Designing a minibinder against DndE

An asparagine sits amid leucine, isoleucine and valine side chains on one helix of the DNA sulfur modification protein DndE, a polar spot in a greasy patch. That patch was part of the target site for a 94-residue helical minibinder. All structures and outcomes here were computed rather than measured, and real binding may differ.

Target sequence: MERVKLTSTARNQLATIKRRTGIEHNNAICRHALCISLANPSVPPDENFAFAGGLEIDWRTLTGGQDDLYTNLLIVRLLSEGKRVSEDAIRQAFLQHVHRGLSYLVSRREEDLLAELASTLAHTV

Starting binder: GKKEKGLKDFDKLEEAVIKQFRPKLEDLVKIFRSELPGGSPEMEEDLDEMEEIFEDEDISDEDQIKKLSKVLSKFVKRLQKKEEKKEKKKKKKR

This is the structural model for those sequences.
């Protein structure tokens, strides 16, 4: 997985999140979004994503040089859900999780989100 | 400020999710051993290697994650090949 695509909705959400949080880079926000969604034990919605007007990012840039780590986080998540692992499945899992995470960040204040996720992580250890 | 505190809290969440990688993989290894009767010897060796890495107390968390990621990549490639072989047998029996 060398490049990943984001929807136009995600691009707009990133702009909003930058303003609210002061985080300067799309890649850092995407990593936070991905981890927020991975911490949620529920299966993200299966969607057909449309990329017109969106963003394309190198996977190495998005992951901050930790390509293998984040790919393996997605693989472990897919395997935990009893799903087959393929490049297409990993790409779809990335899309599902990053878009769910961005939607969550945009809809909540940071303070509320972190408290909720901390409670979730304590239960799933 | 408040924005600086929020960013630090997201970094902590990211670290917490990454630290869950090892215990989740440990649980998966147990599942794969119980669900892979007749798995290849190479796949069993991959599971053994992952367990040895889990038990190695002399390596850093970063090195552990790197080693586990490498073995997991091998295991996944073998699992995909096994699934492709099953699909070919299905087509021949039709």
């Amino acid at each position: 997985m060398e490049r990943v695509k984001l929807t136009s909705t995600a691009r707009n959400q990133l702009a909003t999140i930058k303003r609210r949080t002061g985080i300067e880079h799309n890649n850092a926000i995407c990593r936070h979004a991905l981890c927020i969604s991975l911490a949620n034990p529920s299966v993200p919605p299966d969607e057909n994503f449309a990329f017109a007007g969106g963003l394309e990012i190198d996977w190495r840039t998005l992951t901050g040089g930790q390509d293998d780590l984040y790919t393996n986080l997605l693989i472990v998540r897919l395997l935990s859900e009893g799903k087959r692992v393929s490049e297409d499945a990993i790409r779809q899992a990335f899309l599902q999780h990053v878009h769910r995470g961005l939607s969550y960040l945009v809809s909540r204040r940071e303070e509320d989100l972190l408290a909720e996720l901390a409670s979730t992580l304590a239960h799933t250890v | 400020g408040k924005k600086e505190k929020g960013l630090k809290d997201f970094d902590k969440l990211e670290e917490a999710v990454i630290k869950q990688f090892r215990p989740k993989l440990e649980d998966l290894v147990k599942i794969f051993r119980s669900e892979l009767p007749g798995g290849s010897p190479e796949m069993e060796e991959d599971l053994d290697e992952m367990e040895e890495i889990f038990e190695d107390e002399d390596i850093s968390d970063e090195d552990q994650i790197k080693k586990l990621s490498k073995v997991l990549s091998k295991f996944v490639k073998r699992l995909q090949k096994k699934e492709e072989k099953k699909e070919k047998k299905k087509k021949k029996k039709r």

The asparagine is target N72. The binder's first helix ran from target T21 and I23, past H32, to the patch around N72, where its third helix also made contact. Each design was made from the current lead, initially this starting binder.

With G to V at position 6 introduced, predicted binding improved. The glycine, early in the first helix, had only grazed target E110 and L114, whereas valine packed against target T21, which binder K3 stopped touching. Valine probably helped by supplying nonpolar surface where there had been no side chain. This design became the current lead.

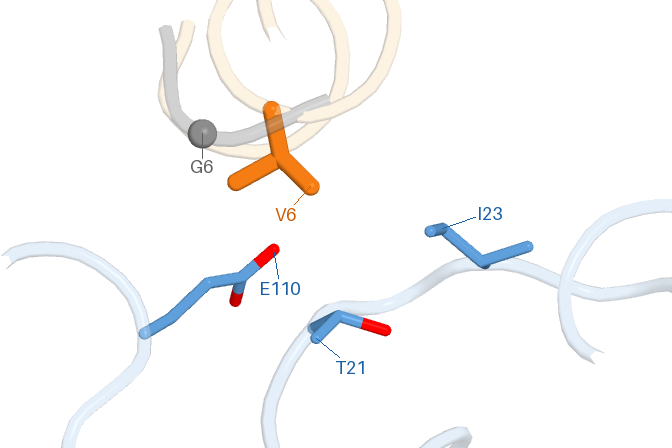
G to V at position 6, with the old residue in gray, the new one in orange and target T21, I23 and E110 in blue. Only one of the repeated predictions is pictured each time, with dashes for its possible hydrogen bonds; the text follows the consensus of the predictions, so the two can differ.

K to P at position 2, compared with the current lead, was predicted to preserve affinity. The lysine had no lasting target contact, and proline only brushed target E110. Proline is often tolerated at the very start of a helix, which may explain this. The change was not kept.

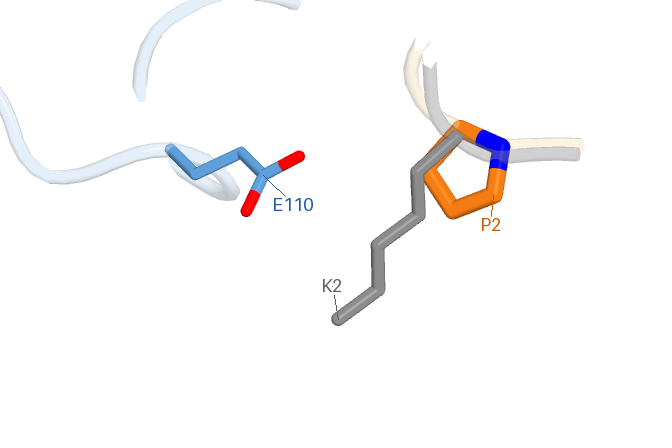
K to P at position 2, with target E110.

In the design with A to D at position 16 and F to M at position 21, the modelled interaction was greatly weakened. Binder F21 had rested on target N72, L73 and V76, while binder A16 lightly touched target L121. The variant could not be placed reliably, so its contacts are unknown. Losing the ring or putting a charge near a leucine could each have been responsible.

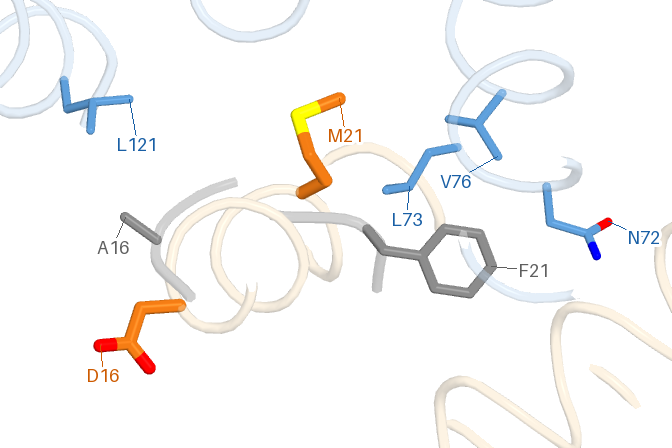
A to D at position 16 and F to M at position 21, overlaid on the earlier pose, with target N72, L73, V76 and L121.

Once F to P at position 10 was present, the binder's hold was expected to loosen sharply. The phenylalanine had packed against target I23, H32 and L105, and no dependable binding arrangement emerged for the variant. Proline removed that ring and probably also distorted the first helix, since it cannot donate a backbone hydrogen bond.

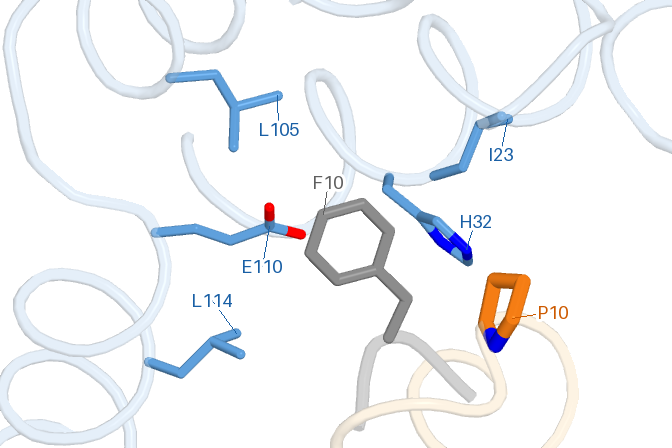
F to P at position 10, overlaid on the earlier pose, with target I23, H32, L105, E110 and L114.

Versus the current lead, the design with F to N at position 10 was predicted to be a far weaker binder. Asparagine still met target H32 but not I23 or L105, and binder K3 lost contact with target G22. A loss this large without proline suggests that the big hydrophobic side chain itself mattered.

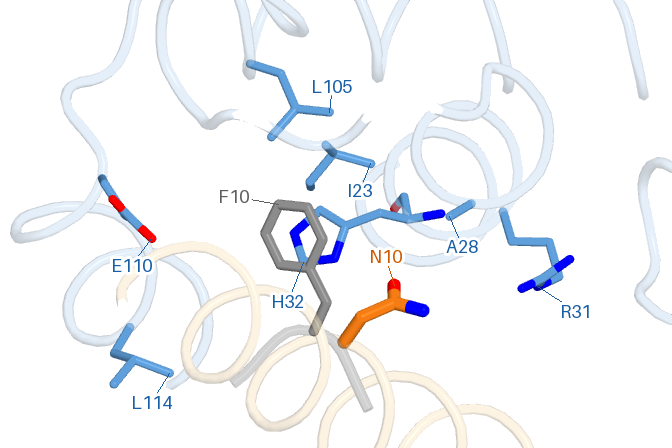
F to N at position 10, with target I23, A28, R31, H32, L105, E110 and L114.

When L to V at position 13 and S to T at position 73 were introduced, computed binding improved. Binder L13 had leaned on target L117, and the shorter valine lay against target H32 instead. On the third helix, threonine formed a hydrogen bond to target N72, where serine had made no steady contact. Either change could explain the gain, and both were carried forward in the current lead.

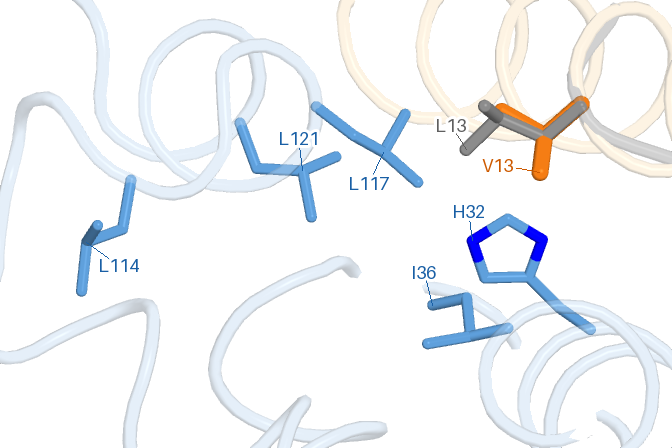
L to V at position 13, with target H32, I36, L114, L117 and L121.

L to F at position 72 was predicted to enhance affinity over the current lead. This third-helix leucine had touched target N72 and I75. Phenylalanine kept those partners and reached target V76 and L79 too, although binder V76 lost contact with target V85. The broader ring seems to have covered the hydrophobic patch more fully, and this design became the current lead.

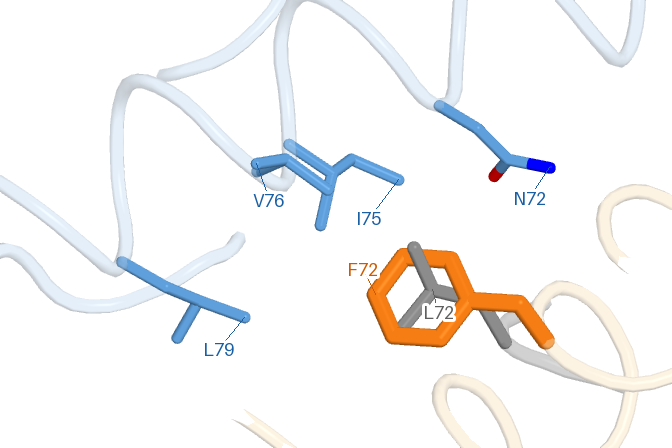
L to F at position 72, with target N72, I75, V76 and L79.

In the design with K to L at position 5, the predicted interaction was weakened. Lysine had lain against target L117, but leucine only skimmed target L114. Binder E14 also stopped packing against target R31, though binder V17 picked up target L38. Lysine's long hydrocarbon stem may have offered a reach that branched leucine lacked.

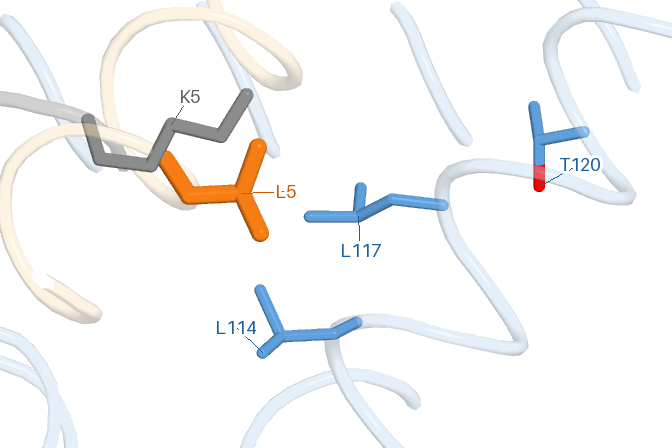
K to L at position 5, with target L114, L117 and T120.

With E to D at position 84 in place, the binder's hold was expected to stay about the same. Neither acid, late in the third helix, kept contact with the target. Elsewhere, gains including a salt bridge from binder E83 to target R84 came with the loss of the hydrogen bond from binder Q80 to the target V85 backbone. The current lead stayed.

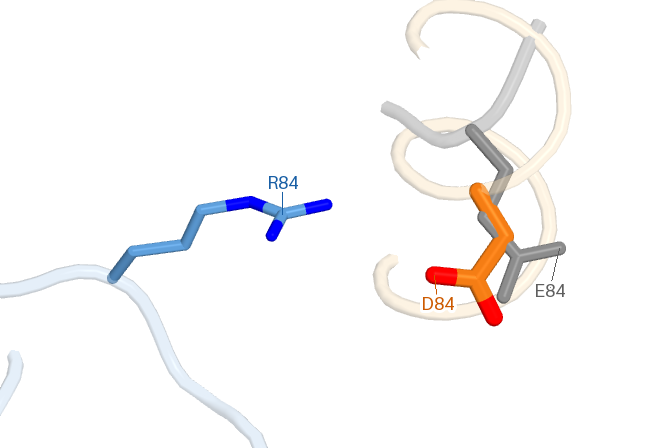
E to D at position 84, with target R84.

Against the current lead, the design with K to V at position 3 was predicted to bind about equally well. Lysine had touched G22 and I23 in a target loop, and valine retained only G22. Apparently neither the charge nor the extra contact counted for much. The change was not adopted.

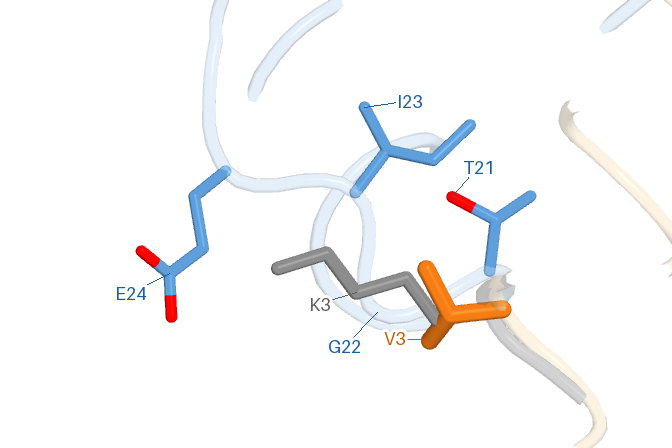
K to V at position 3, with target T21, G22, I23 and E24.

When F to Y at position 21 was introduced, modelled binding weakened. Tyrosine kept the ring's contacts with target L69, N72, L73 and V76 and added a hydrogen bond to target N72. Some packing was gained elsewhere, while binder E14 came away from target H32. Burying a hydroxyl in such greasy surroundings may have cost more than the new bond repaid.

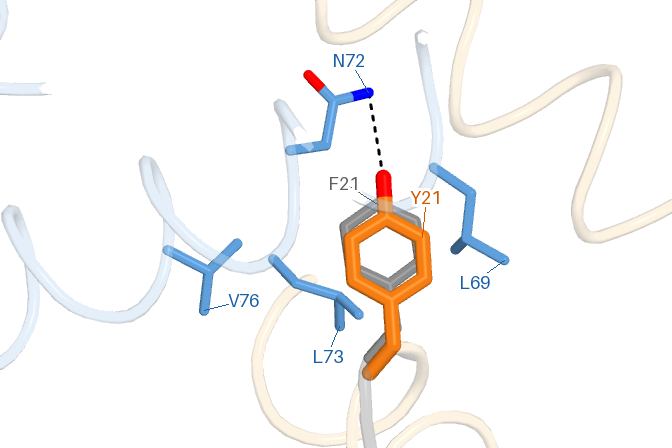
F to Y at position 21, with target L69, N72, L73 and V76.

K to P at position 2 together with M to L at position 50 was predicted to reduce affinity relative to the current lead. Neither position had a stable target contact before or after, so the contacts do not explain this. Proline alone had been neutral in an earlier lead, which tentatively points to position 50, in the binder's second helix.

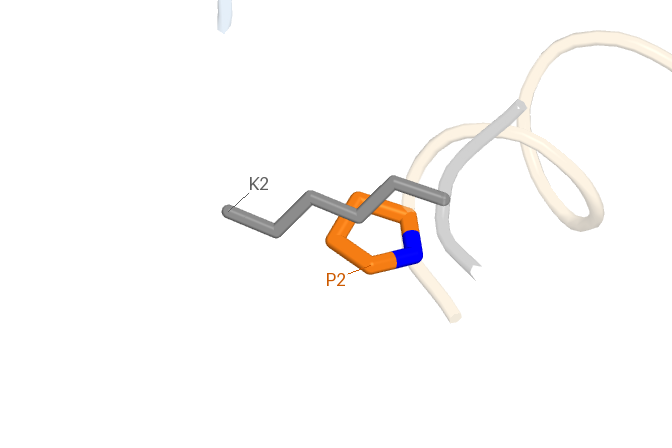
K to P at position 2, with no target residue near enough to draw.

In the design with F to W at position 72, the computed interaction was weakened. Tryptophan touched target N72, I75, V76 and L79 just as phenylalanine had, so the contacts give no clear reason. Since phenylalanine also beat the smaller leucine, the patch may suit its size and shape in particular.

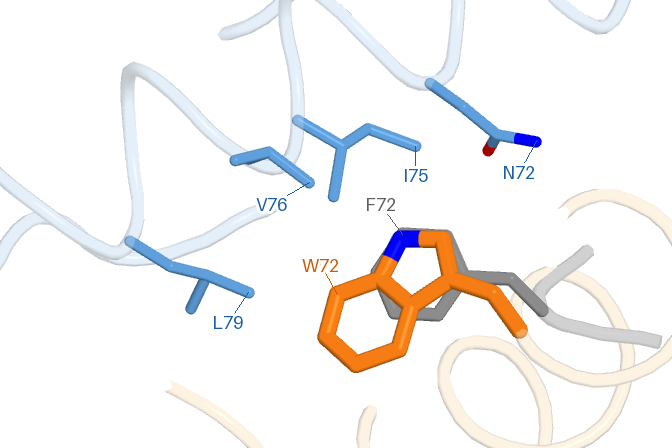
F to W at position 72, with target N72, I75, V76 and L79.

With E to W at position 14 and T to Q at position 73 both present, the predicted hold loosened greatly. Glutamate had packed against target R31, H32 and C35 and formed a salt bridge with that arginine. Tryptophan traded all this for a hydrogen bond to target Y70. Glutamine kept the hydrogen bond to target N72 and also touched target D68. The lost charge pair is the likelier cause, but neither change was tried alone.

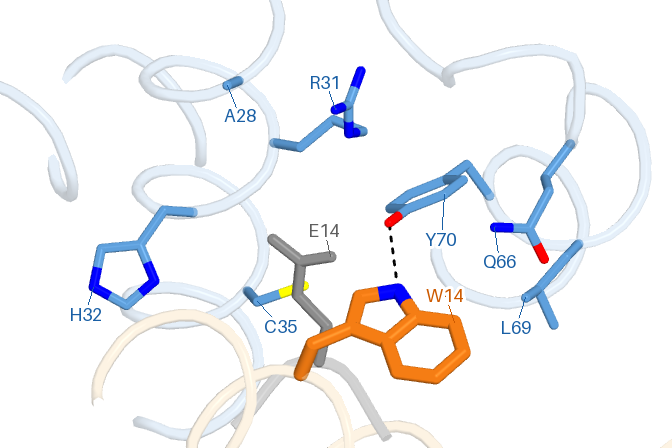
E to W at position 14, with target A28, R31, H32, C35, Q66, L69 and Y70.

Versus the current lead, the design with V to W at position 17 and I to Y at position 18 was predicted to bind far more weakly. Valine had touched target C35, while tryptophan spread across target C35, I36, A39 and T120 and hydrogen bonded to H32. Tyrosine lost isoleucine's contact with target L69. The binder shifted, and its E14 left target H32 and C35, suggesting that the added bulk displaced the first helix.

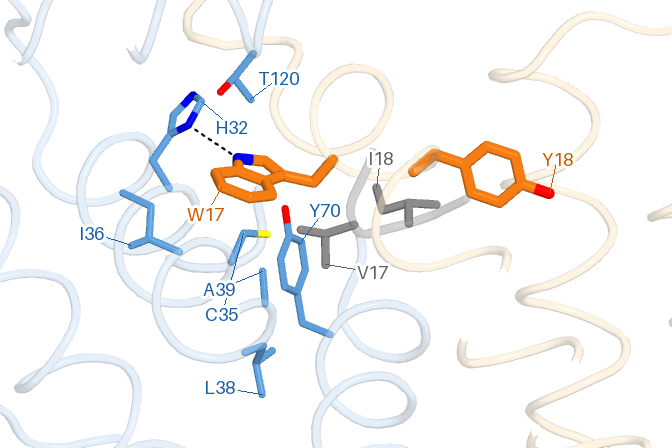
V to W at position 17 and I to Y at position 18, with target H32, C35, I36, L38, A39, Y70 and T120.

When L to K at position 7 and L to F at position 79 were introduced, predicted binding fell steeply. Binder L7 had sat against target I23, a contact lysine did not keep. Binder position 79 made no steady target contact with either side chain. Losing the hydrophobic pairing is a plausible cause, though an effect on the third helix cannot be excluded.

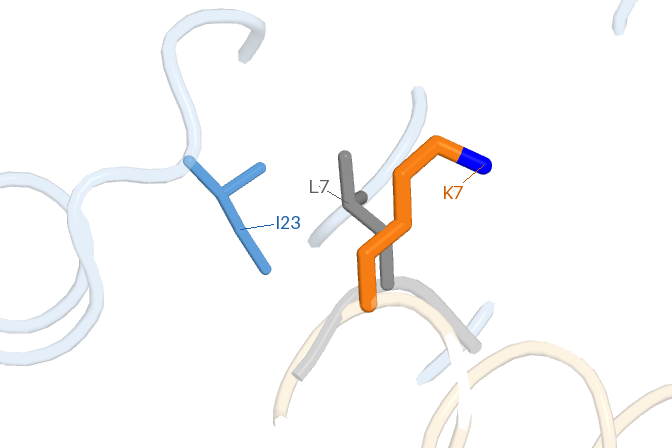
L to K at position 7, with target I23.

L to F at position 7, compared with the current lead, was predicted to reduce affinity. Phenylalanine met target I23 as leucine had, and binder V13 gained contact with target L117, so no lost contact accounts for it. Leucine's shape may simply have fitted this loop better than a flat ring.

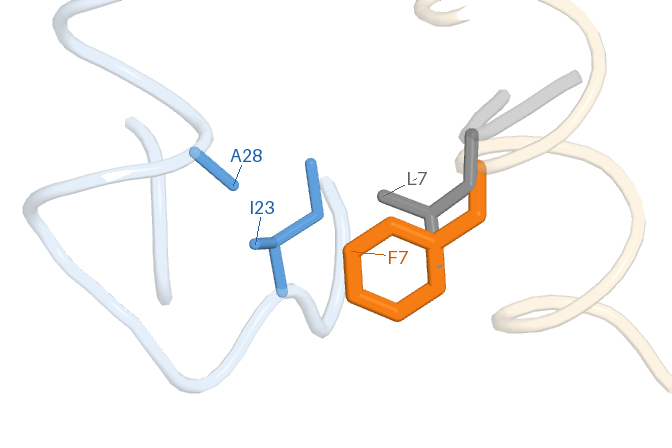
L to F at position 7, with target I23 and A28.

In the design with K to V at position 5 and F to M at position 72, the modelled interaction was much weaker. Valine touched target L114 instead of L117, and methionine kept target N72 but gave up I75, V76 and L79. Binder E14 again lost its packing against target R31, while gaining a hydrogen bond to target Y70. Uncovering the hydrophobic patch probably hurt, but replacing binder K5 had been costly before, so both changes may have contributed.

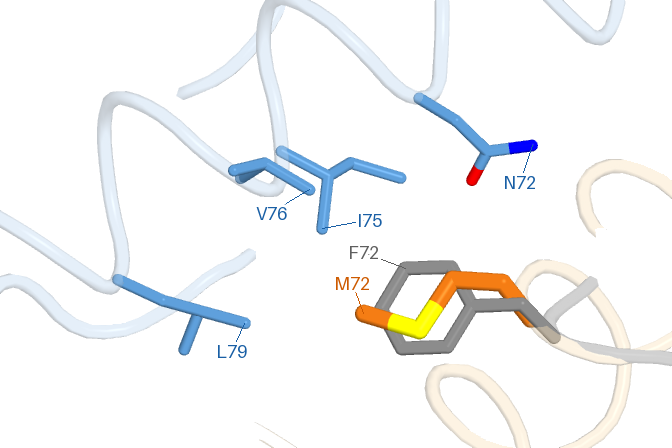
F to M at position 72, with target N72, I75, V76 and L79.

The best design overall combined G to V at position 6, L to V at position 13, L to F at position 72 and S to T at position 73. It was predicted to bind far better than the starting binder, with a confidently modelled interface.

Final binder: GKKEKVLKDFDKVEEAVIKQFRPKLEDLVKIFRSELPGGSPEMEEDLDEMEEIFEDEDISDEDQIKKLSKVFTKFVKRLQKKEEKKEKKKKKKR

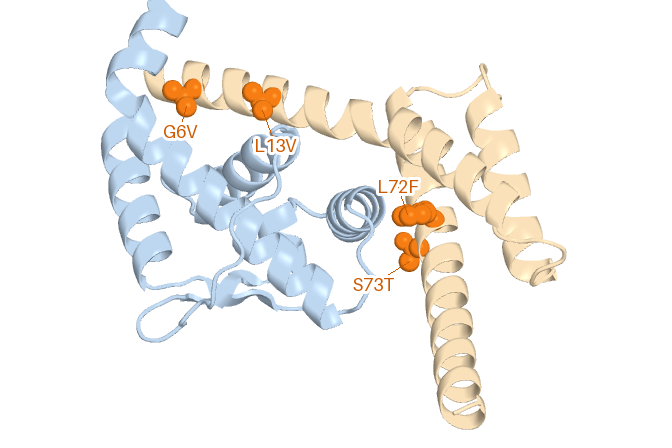
The final complex, with the target in pale blue, the binder in pale orange and side chains that differ from the start as orange spheres.

For this target, the predictions favored phenylalanine at binder positions 21 and 72, covering the hydrophobic patch around target N72. Near target T21, I23 and H32, they favored nonpolar side chains in the form of binder V6, L7 and F10, with the long K5 reaching target L117. Paired changes gave less direct support to an acid at position 14 facing target R31, a threonine at 73 bonding to target N72, and compact branched residues at 13, 17 and 18. Binder positions 2, 3 and 84 tolerated the single changes tried.

The predictions argued against proline or a small polar residue at position 10, a hydroxyl on the ring at 21, and more bulk than leucine at 7 or phenylalanine at 72. They favored side chains that matched the surface in size and chemistry, and extra contacts alone did not reliably improve a design.